The target was the large ribosomal subunit protein bL17c from Chlorophyta: MKHRINVNRLGRDAAHRWSMLRTMVTQLIRHQRLRTTLPRAKELRRVADQMVTLGKKGDLSARRRATAVIRGDEEVRELFTTLAERYREREGGYTRVLKTFRRKNDAAPMAYIEFVDRPGEFRPARPPSLLPPIARQASG

The starting binder was an antibody Fv: VH: QVQLVQSGAEVKKPGSSVKVSCKASGYTFTDYNIHWVRQAPGQGLEWIGVIDPENDETAYNQKFKGRATITADKSTSTAYMELSSLRSEDTAVYYCARGPYPDDIGGEYADVWGQGTLVTVSS VL: QIQLTQSPSSLSASVGDRVTITCSASSSIVYLYWYQQKPGKAPKAWIYKTSNLESGVPSRFSGSGSGTDYTLTISSLQPEDFATYYCQQEYLQILTFGGGTKVEIK

In the starting model, heavy CDR2 lay against target Phe101 and Lys104, heavy CDR3 reached Arg35, and the light loops covered Arg33, Leu98, Tyr112 and Glu114. Numbering is sequential along each chain. Antibody residues are marked heavy or light, and unmarked residues belong to the target. All structures, and all gains and losses in binding, were computed rather than measured.

The light V30P/Q93G mutant was predicted to bind far worse than the starting parent sequence. Light Val30 had rested against Arg33, while light Gln93 had hydrogen-bonded to Thr100 and touched Phe101. Proline restricts a backbone and glycine loosens it, so either loop may have changed shape, but the mutant could not be placed reliably. It was discarded.

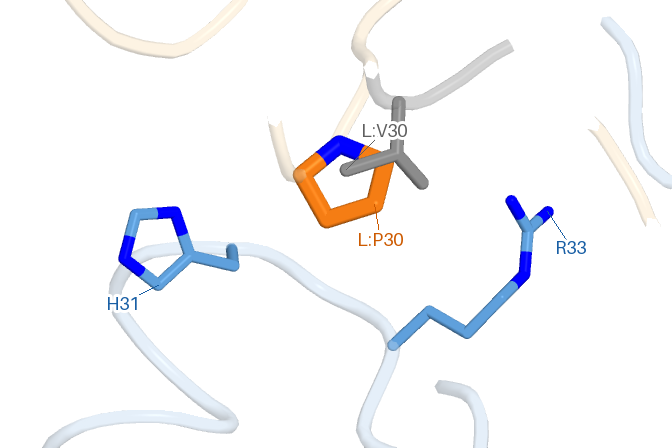
Light V30P is shown with the old side chain in gray, the new one in orange, and target His31 and Arg33 in blue. Only one of the repeated predictions is pictured each time, with dashes for its possible hydrogen bonds; the text goes by what most predictions agree on, which may be fewer bonds.

What heavy T58I/P100Y with light Q93G did to predicted binding was strengthen it greatly, and this mutant became the parent sequence. Heavy position 58 still only grazed Phe101, heavy position 100 still had no stable contact, and light Gly93 gave up the Thr100 hydrogen bond. The antibody shifted, however: heavy Glu57 lost its bond to Arg102, heavy Tyr101 settled against Arg35, and heavy Asp104 gained a backbone hydrogen bond to Arg35 and a salt bridge to Arg103. The benefit was probably indirect, through a better seated heavy CDR3.

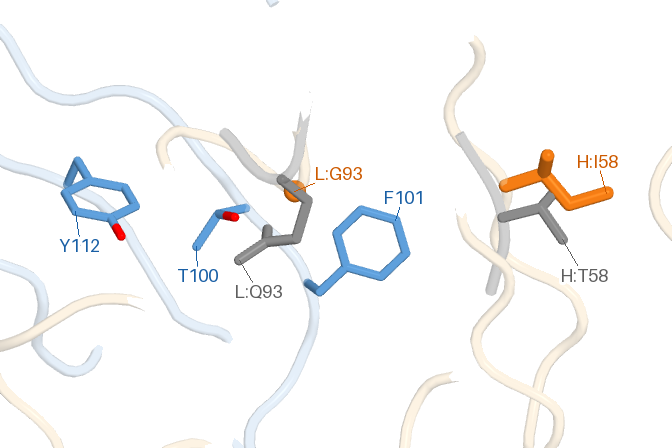
Light Q93G and heavy T58I are shown with target Thr100, Phe101 and Tyr112.

Light I29S/V30P improved predicted binding and was carried forward. Light Ile29 had only brushed His31 and Arg33, whereas the serine hydrogen-bonded to Arg33, as light Ser27 now did too. Light Pro30 kept the valine's packing against His31 and Arg33. Small hydroxyl groups plausibly suited the arginine's polar tip. Light V30P and Q93G, unfavorable as a pair earlier, now coexisted, so their effect appeared to depend on the surrounding sequence.

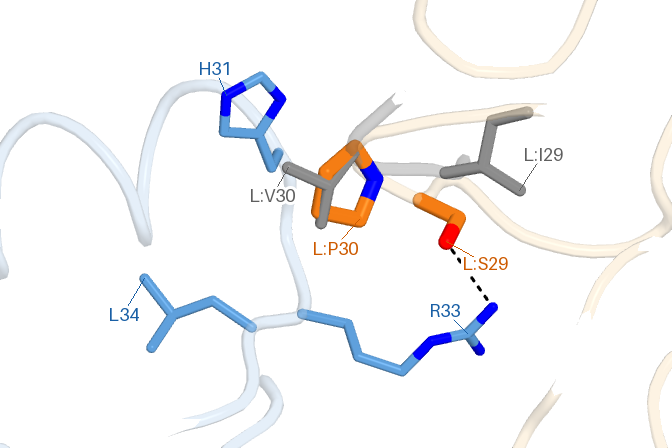
Light I29S/V30P is shown with target His31, Arg33 and Leu34.

The mutant combining heavy I105Y with light L92V was expected to bind worse and was dropped. Heavy position 105 kept its main-chain bond to Arg35, which requires no particular side chain. Light Val92 retained the leucine's contacts with Leu98 and Tyr112 and added Phe122, while light Pro30 lost Arg33. With further contacts gained elsewhere, the decline had no clear structural explanation.

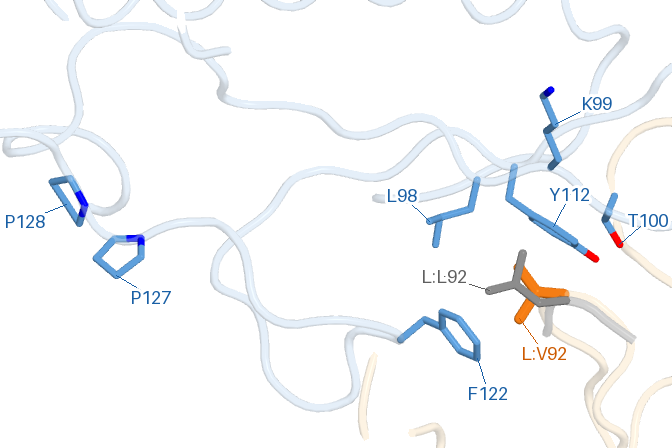
Light L92V is shown among target Leu98, Thr100, Tyr112 and Phe122.

The effect of light P30E/L92I on modelled binding was to weaken it sharply, leaving the parent sequence unchanged. Light Glu30 still lay against His31 and Arg33 but formed no salt bridge, and light Ile92 added Thr100 and Phe122 to the leucine's contacts. An unpaired charge, or branching close to the backbone, may have carried a cost that the contacts did not reveal.

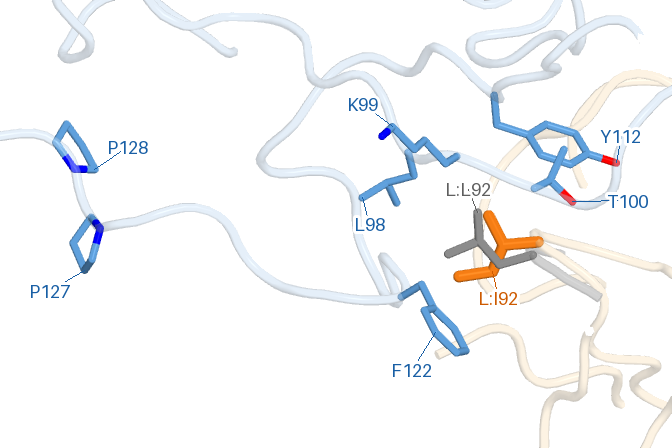
Light L92I is shown among target Leu98, Thr100, Tyr112 and Phe122.

Heavy I105Y with light S29G/P30I weakened computed binding and was not kept. Heavy Tyr105 again preserved the main-chain bond to Arg35. Light Gly29 lacked the serine's hydrogen bond to Arg33, and light Ile30 packed against His31 but no longer Arg33. A looser hold on that arginine was a likely contributor.

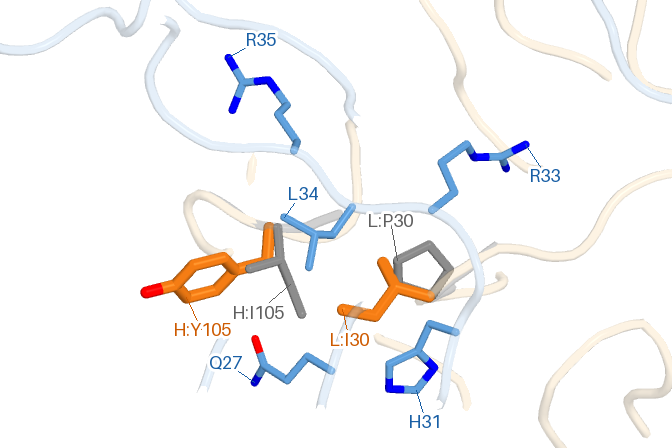
Heavy I105Y and light P30I are shown with target Gln27, His31, Arg33 and Arg35.

The heavy N33V/A59M/I105D mutant was predicted to bind far worse and was rejected. It had no dependable docked position, so only the former contacts offered clues. Valine could not reproduce the hydrogen bond from heavy Asn33 to Lys104, and methionine may have crowded Phe101 where heavy Ala59 had fitted. Aspartate also put a charge where heavy Ile105 had bonded to the Arg35 backbone.

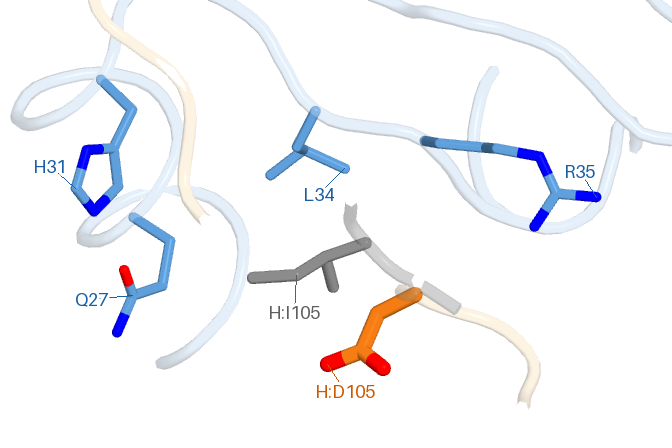
Heavy I105D is shown with target Gln27, His31, Leu34 and Arg35.

What heavy I58L/Y101D with light S27W did to expected binding was reduce it, and the parent sequence stood. Heavy Leu58 remained peripheral. Heavy Asp101 exchanged the tyrosine's packing against Arg35 for a salt bridge, while light Trp27 exchanged a hydrogen bond to Arg33 for packing against Arg33, Glu114 and Arg118. Either trade could have been unfavorable, since a salt bridge must repay the cost of shedding water and added bulk need not compensate for a polar bond.

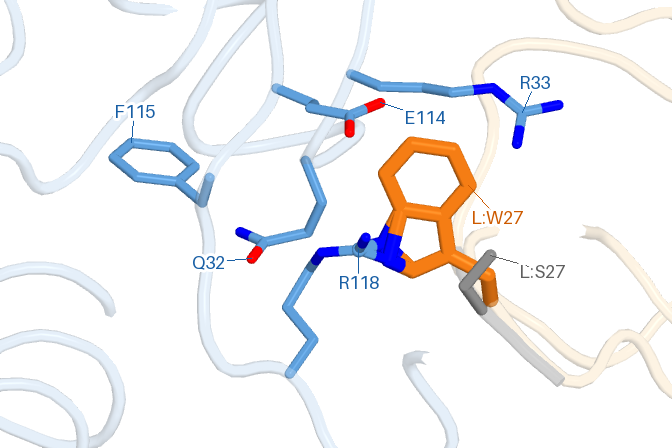
Light S27W is shown with target Arg33, Glu114 and Arg118.

Heavy I58T with light L92V/G93N lowered predicted affinity and was set aside. Heavy Thr58 skimmed Phe101 as the isoleucine had, and light Val92 added Thr100 and Phe122. Unlike the glycine, light Asn93 packed against Thr100 and Phe101 and bonded to the latter's backbone, but heavy Ala59 lost its contact with Phe101. Filling this space may have disturbed the heavy chain's fit around the ring.

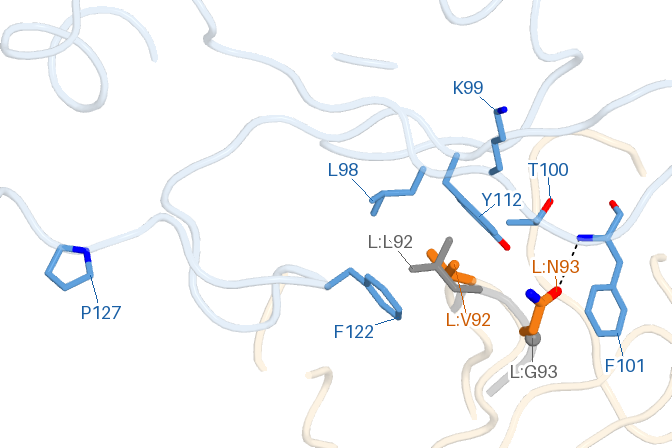
Light L92V/G93N is shown with target Leu98, Thr100, Phe101 and Tyr112.

The mutant carrying heavy I58L/D104Q and light S28Y was computed to bind worse and was not retained. Heavy Leu58 changed little, but neutral heavy Gln104 lost the Arg103 salt bridge, the backbone bond to Arg35 and the packing against Met110. Light Tyr28 still touched Gln32 and made a backbone bond to Arg33, but gave up the serine's bonds to His31 and Arg118. The polar losses in either chain could account for the result.

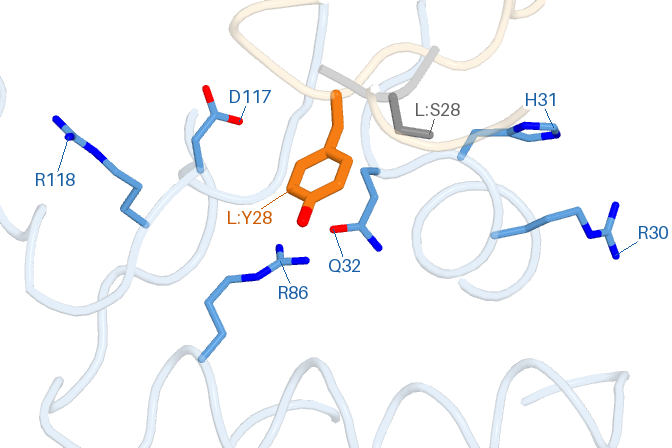
Light S28Y is shown with target His31, Gln32 and Arg118.

The predicted consequence of light P30Y/E90L was much weaker binding, so the parent sequence was kept. No trustworthy arrangement of the complex emerged. Tyrosine may have been too large for the proline's place against His31 and Arg33, and a leucine side chain could not supply polar bonding where light Glu90 had hydrogen-bonded to Tyr112.

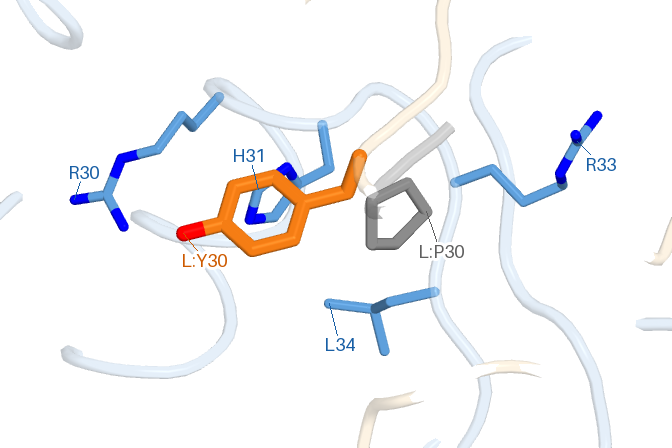
Light P30Y is laid onto the parent sequence's pose, beside target His31 and Arg33.

Heavy V50F/G106I with light Y91G greatly weakened modelled binding and was discarded. Its placement on the target was uncertain. Glycine removed the light Tyr91 side chain, which had lain against Arg33, Tyr112 and Glu114 and hydrogen-bonded to Glu114. The heavy edits added bulk beside Phe101 and near Arg35 and Tyr112, where there may have been little room.

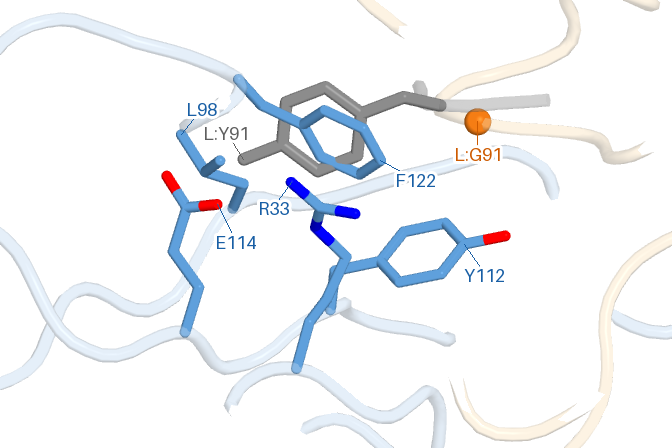
Light Y91G is shown with target Arg33, Tyr112 and Glu114.

The heavy D52W/D104E mutant was expected to bind far worse and was dropped. Heavy Trp52 touched Arg102, Lys104 and Ala107, but forfeited the aspartate's salt bridge to Lys104 and its packing against Phe101. Heavy Glu104 preserved the bonds to Arg35 and Arg103 while losing Met110. Removing the charge partner of Lys104 seemed the larger insult, although the edits were not tested separately.

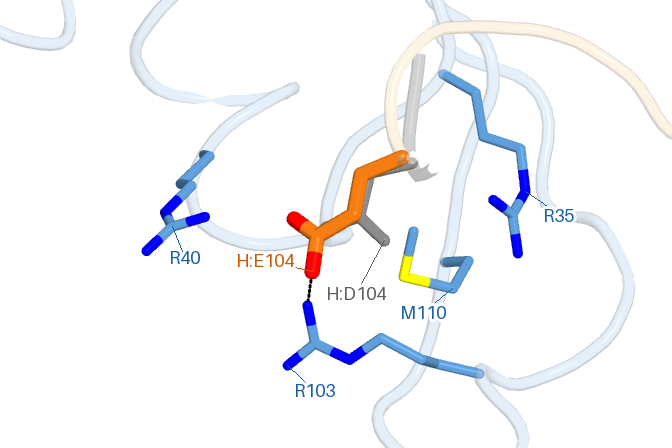
Heavy D104E is shown with target Arg35, Arg103 and Met110.

What heavy V50D/G106W did to computed binding was weaken it severely, and it was rejected. The model settled on no reliable complex. Aspartate put a charge where heavy Val50 had met the nonpolar ring of Phe101, and tryptophan may have obstructed the approach of heavy CDR3 where glycine had just reached Arg35 and Tyr112.

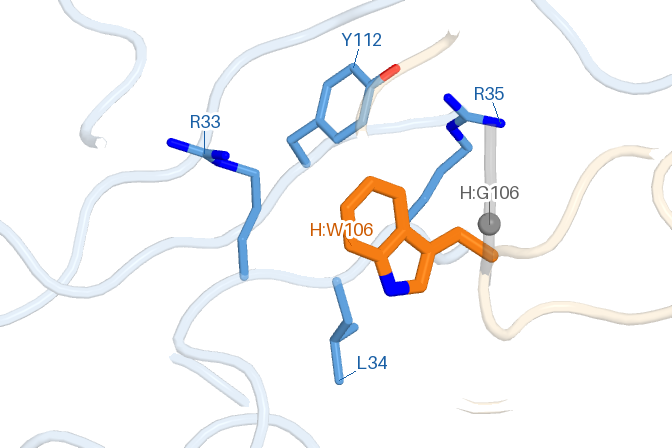
Heavy G106W is shown with target Arg33, Arg35 and Tyr112.

Light S29I/P30I/G93M markedly weakened predicted binding and was not adopted. Light positions 27 and 29 both lost their hydrogen bonds to Arg33, although light Ile30 kept the proline's contacts and added Leu34. Light Met93 pressed against Phe101 while heavy Ala59 lost it, echoing the mutant with light Asn93. Both changes plausibly contributed.

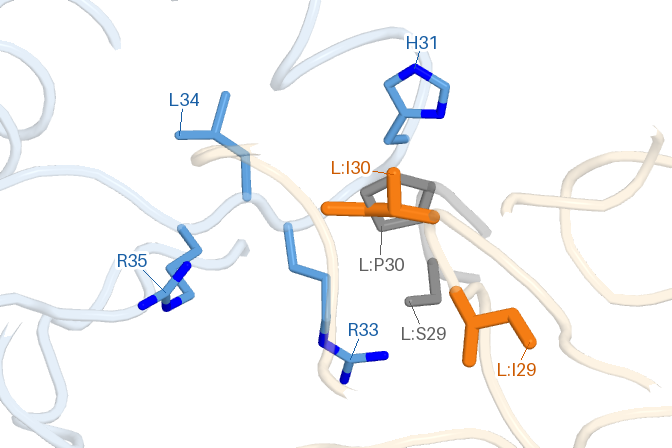
Light S29I/P30I is shown with target His31, Arg33 and Leu34.

The best design carried heavy T58I/P100Y and light I29S/V30P/Q93G. Its interface was modelled with confidence, and it was predicted to bind far better than the start.

Its sequence was: VH: QVQLVQSGAEVKKPGSSVKVSCKASGYTFTDYNIHWVRQAPGQGLEWIGVIDPENDEIAYNQKFKGRATITADKSTSTAYMELSSLRSEDTAVYYCARGYYPDDIGGEYADVWGQGTLVTVSS VL: QIQLTQSPSSLSASVGDRVTITCSASSSSPYLYWYQQKPGKAPKAWIYKTSNLESGVPSRFSGSGSGTDYTLTISSLQPEDFATYYCQQEYLGILTFGGGTKVEIK

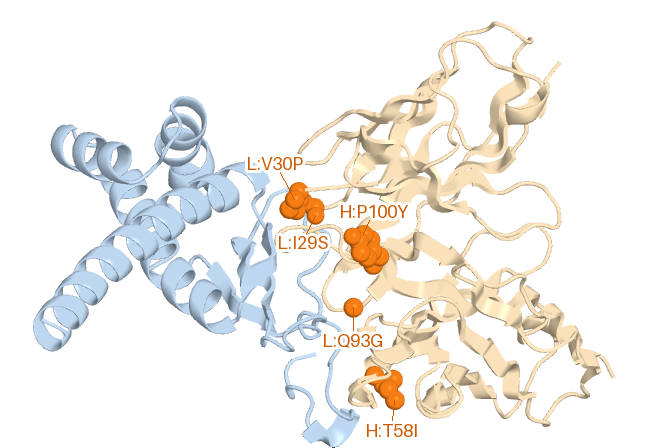
The whole final complex is shown with the target in pale blue, the binder in pale orange, and side chains that differ from the start as orange spheres.

Because every mutant combined edits, the preferences at single positions remained inferences. The predictions favored polar partners for the target's basic residues: heavy Asn33 and Asp52 at Lys104, heavy Asp104 at Arg103, and small serines at light positions 27 to 29, followed by light Pro30, around His31 and Arg33. Arg35 was best met by the heavy CDR3 backbone and the ring of heavy Tyr101. Phe101 favored compact nonpolar neighbors, heavy Val50 and Ala59, with light Gly93 leaving room, while light Glu90, Tyr91 and Leu92 supplied hydrogen bonds and packing across Leu98, Tyr112 and Glu114. The predictions disfavored mutants that removed these polar partners, enlarged heavy Gly106 or light Gly93, or put valine or isoleucine at light position 92, even when new contacts appeared.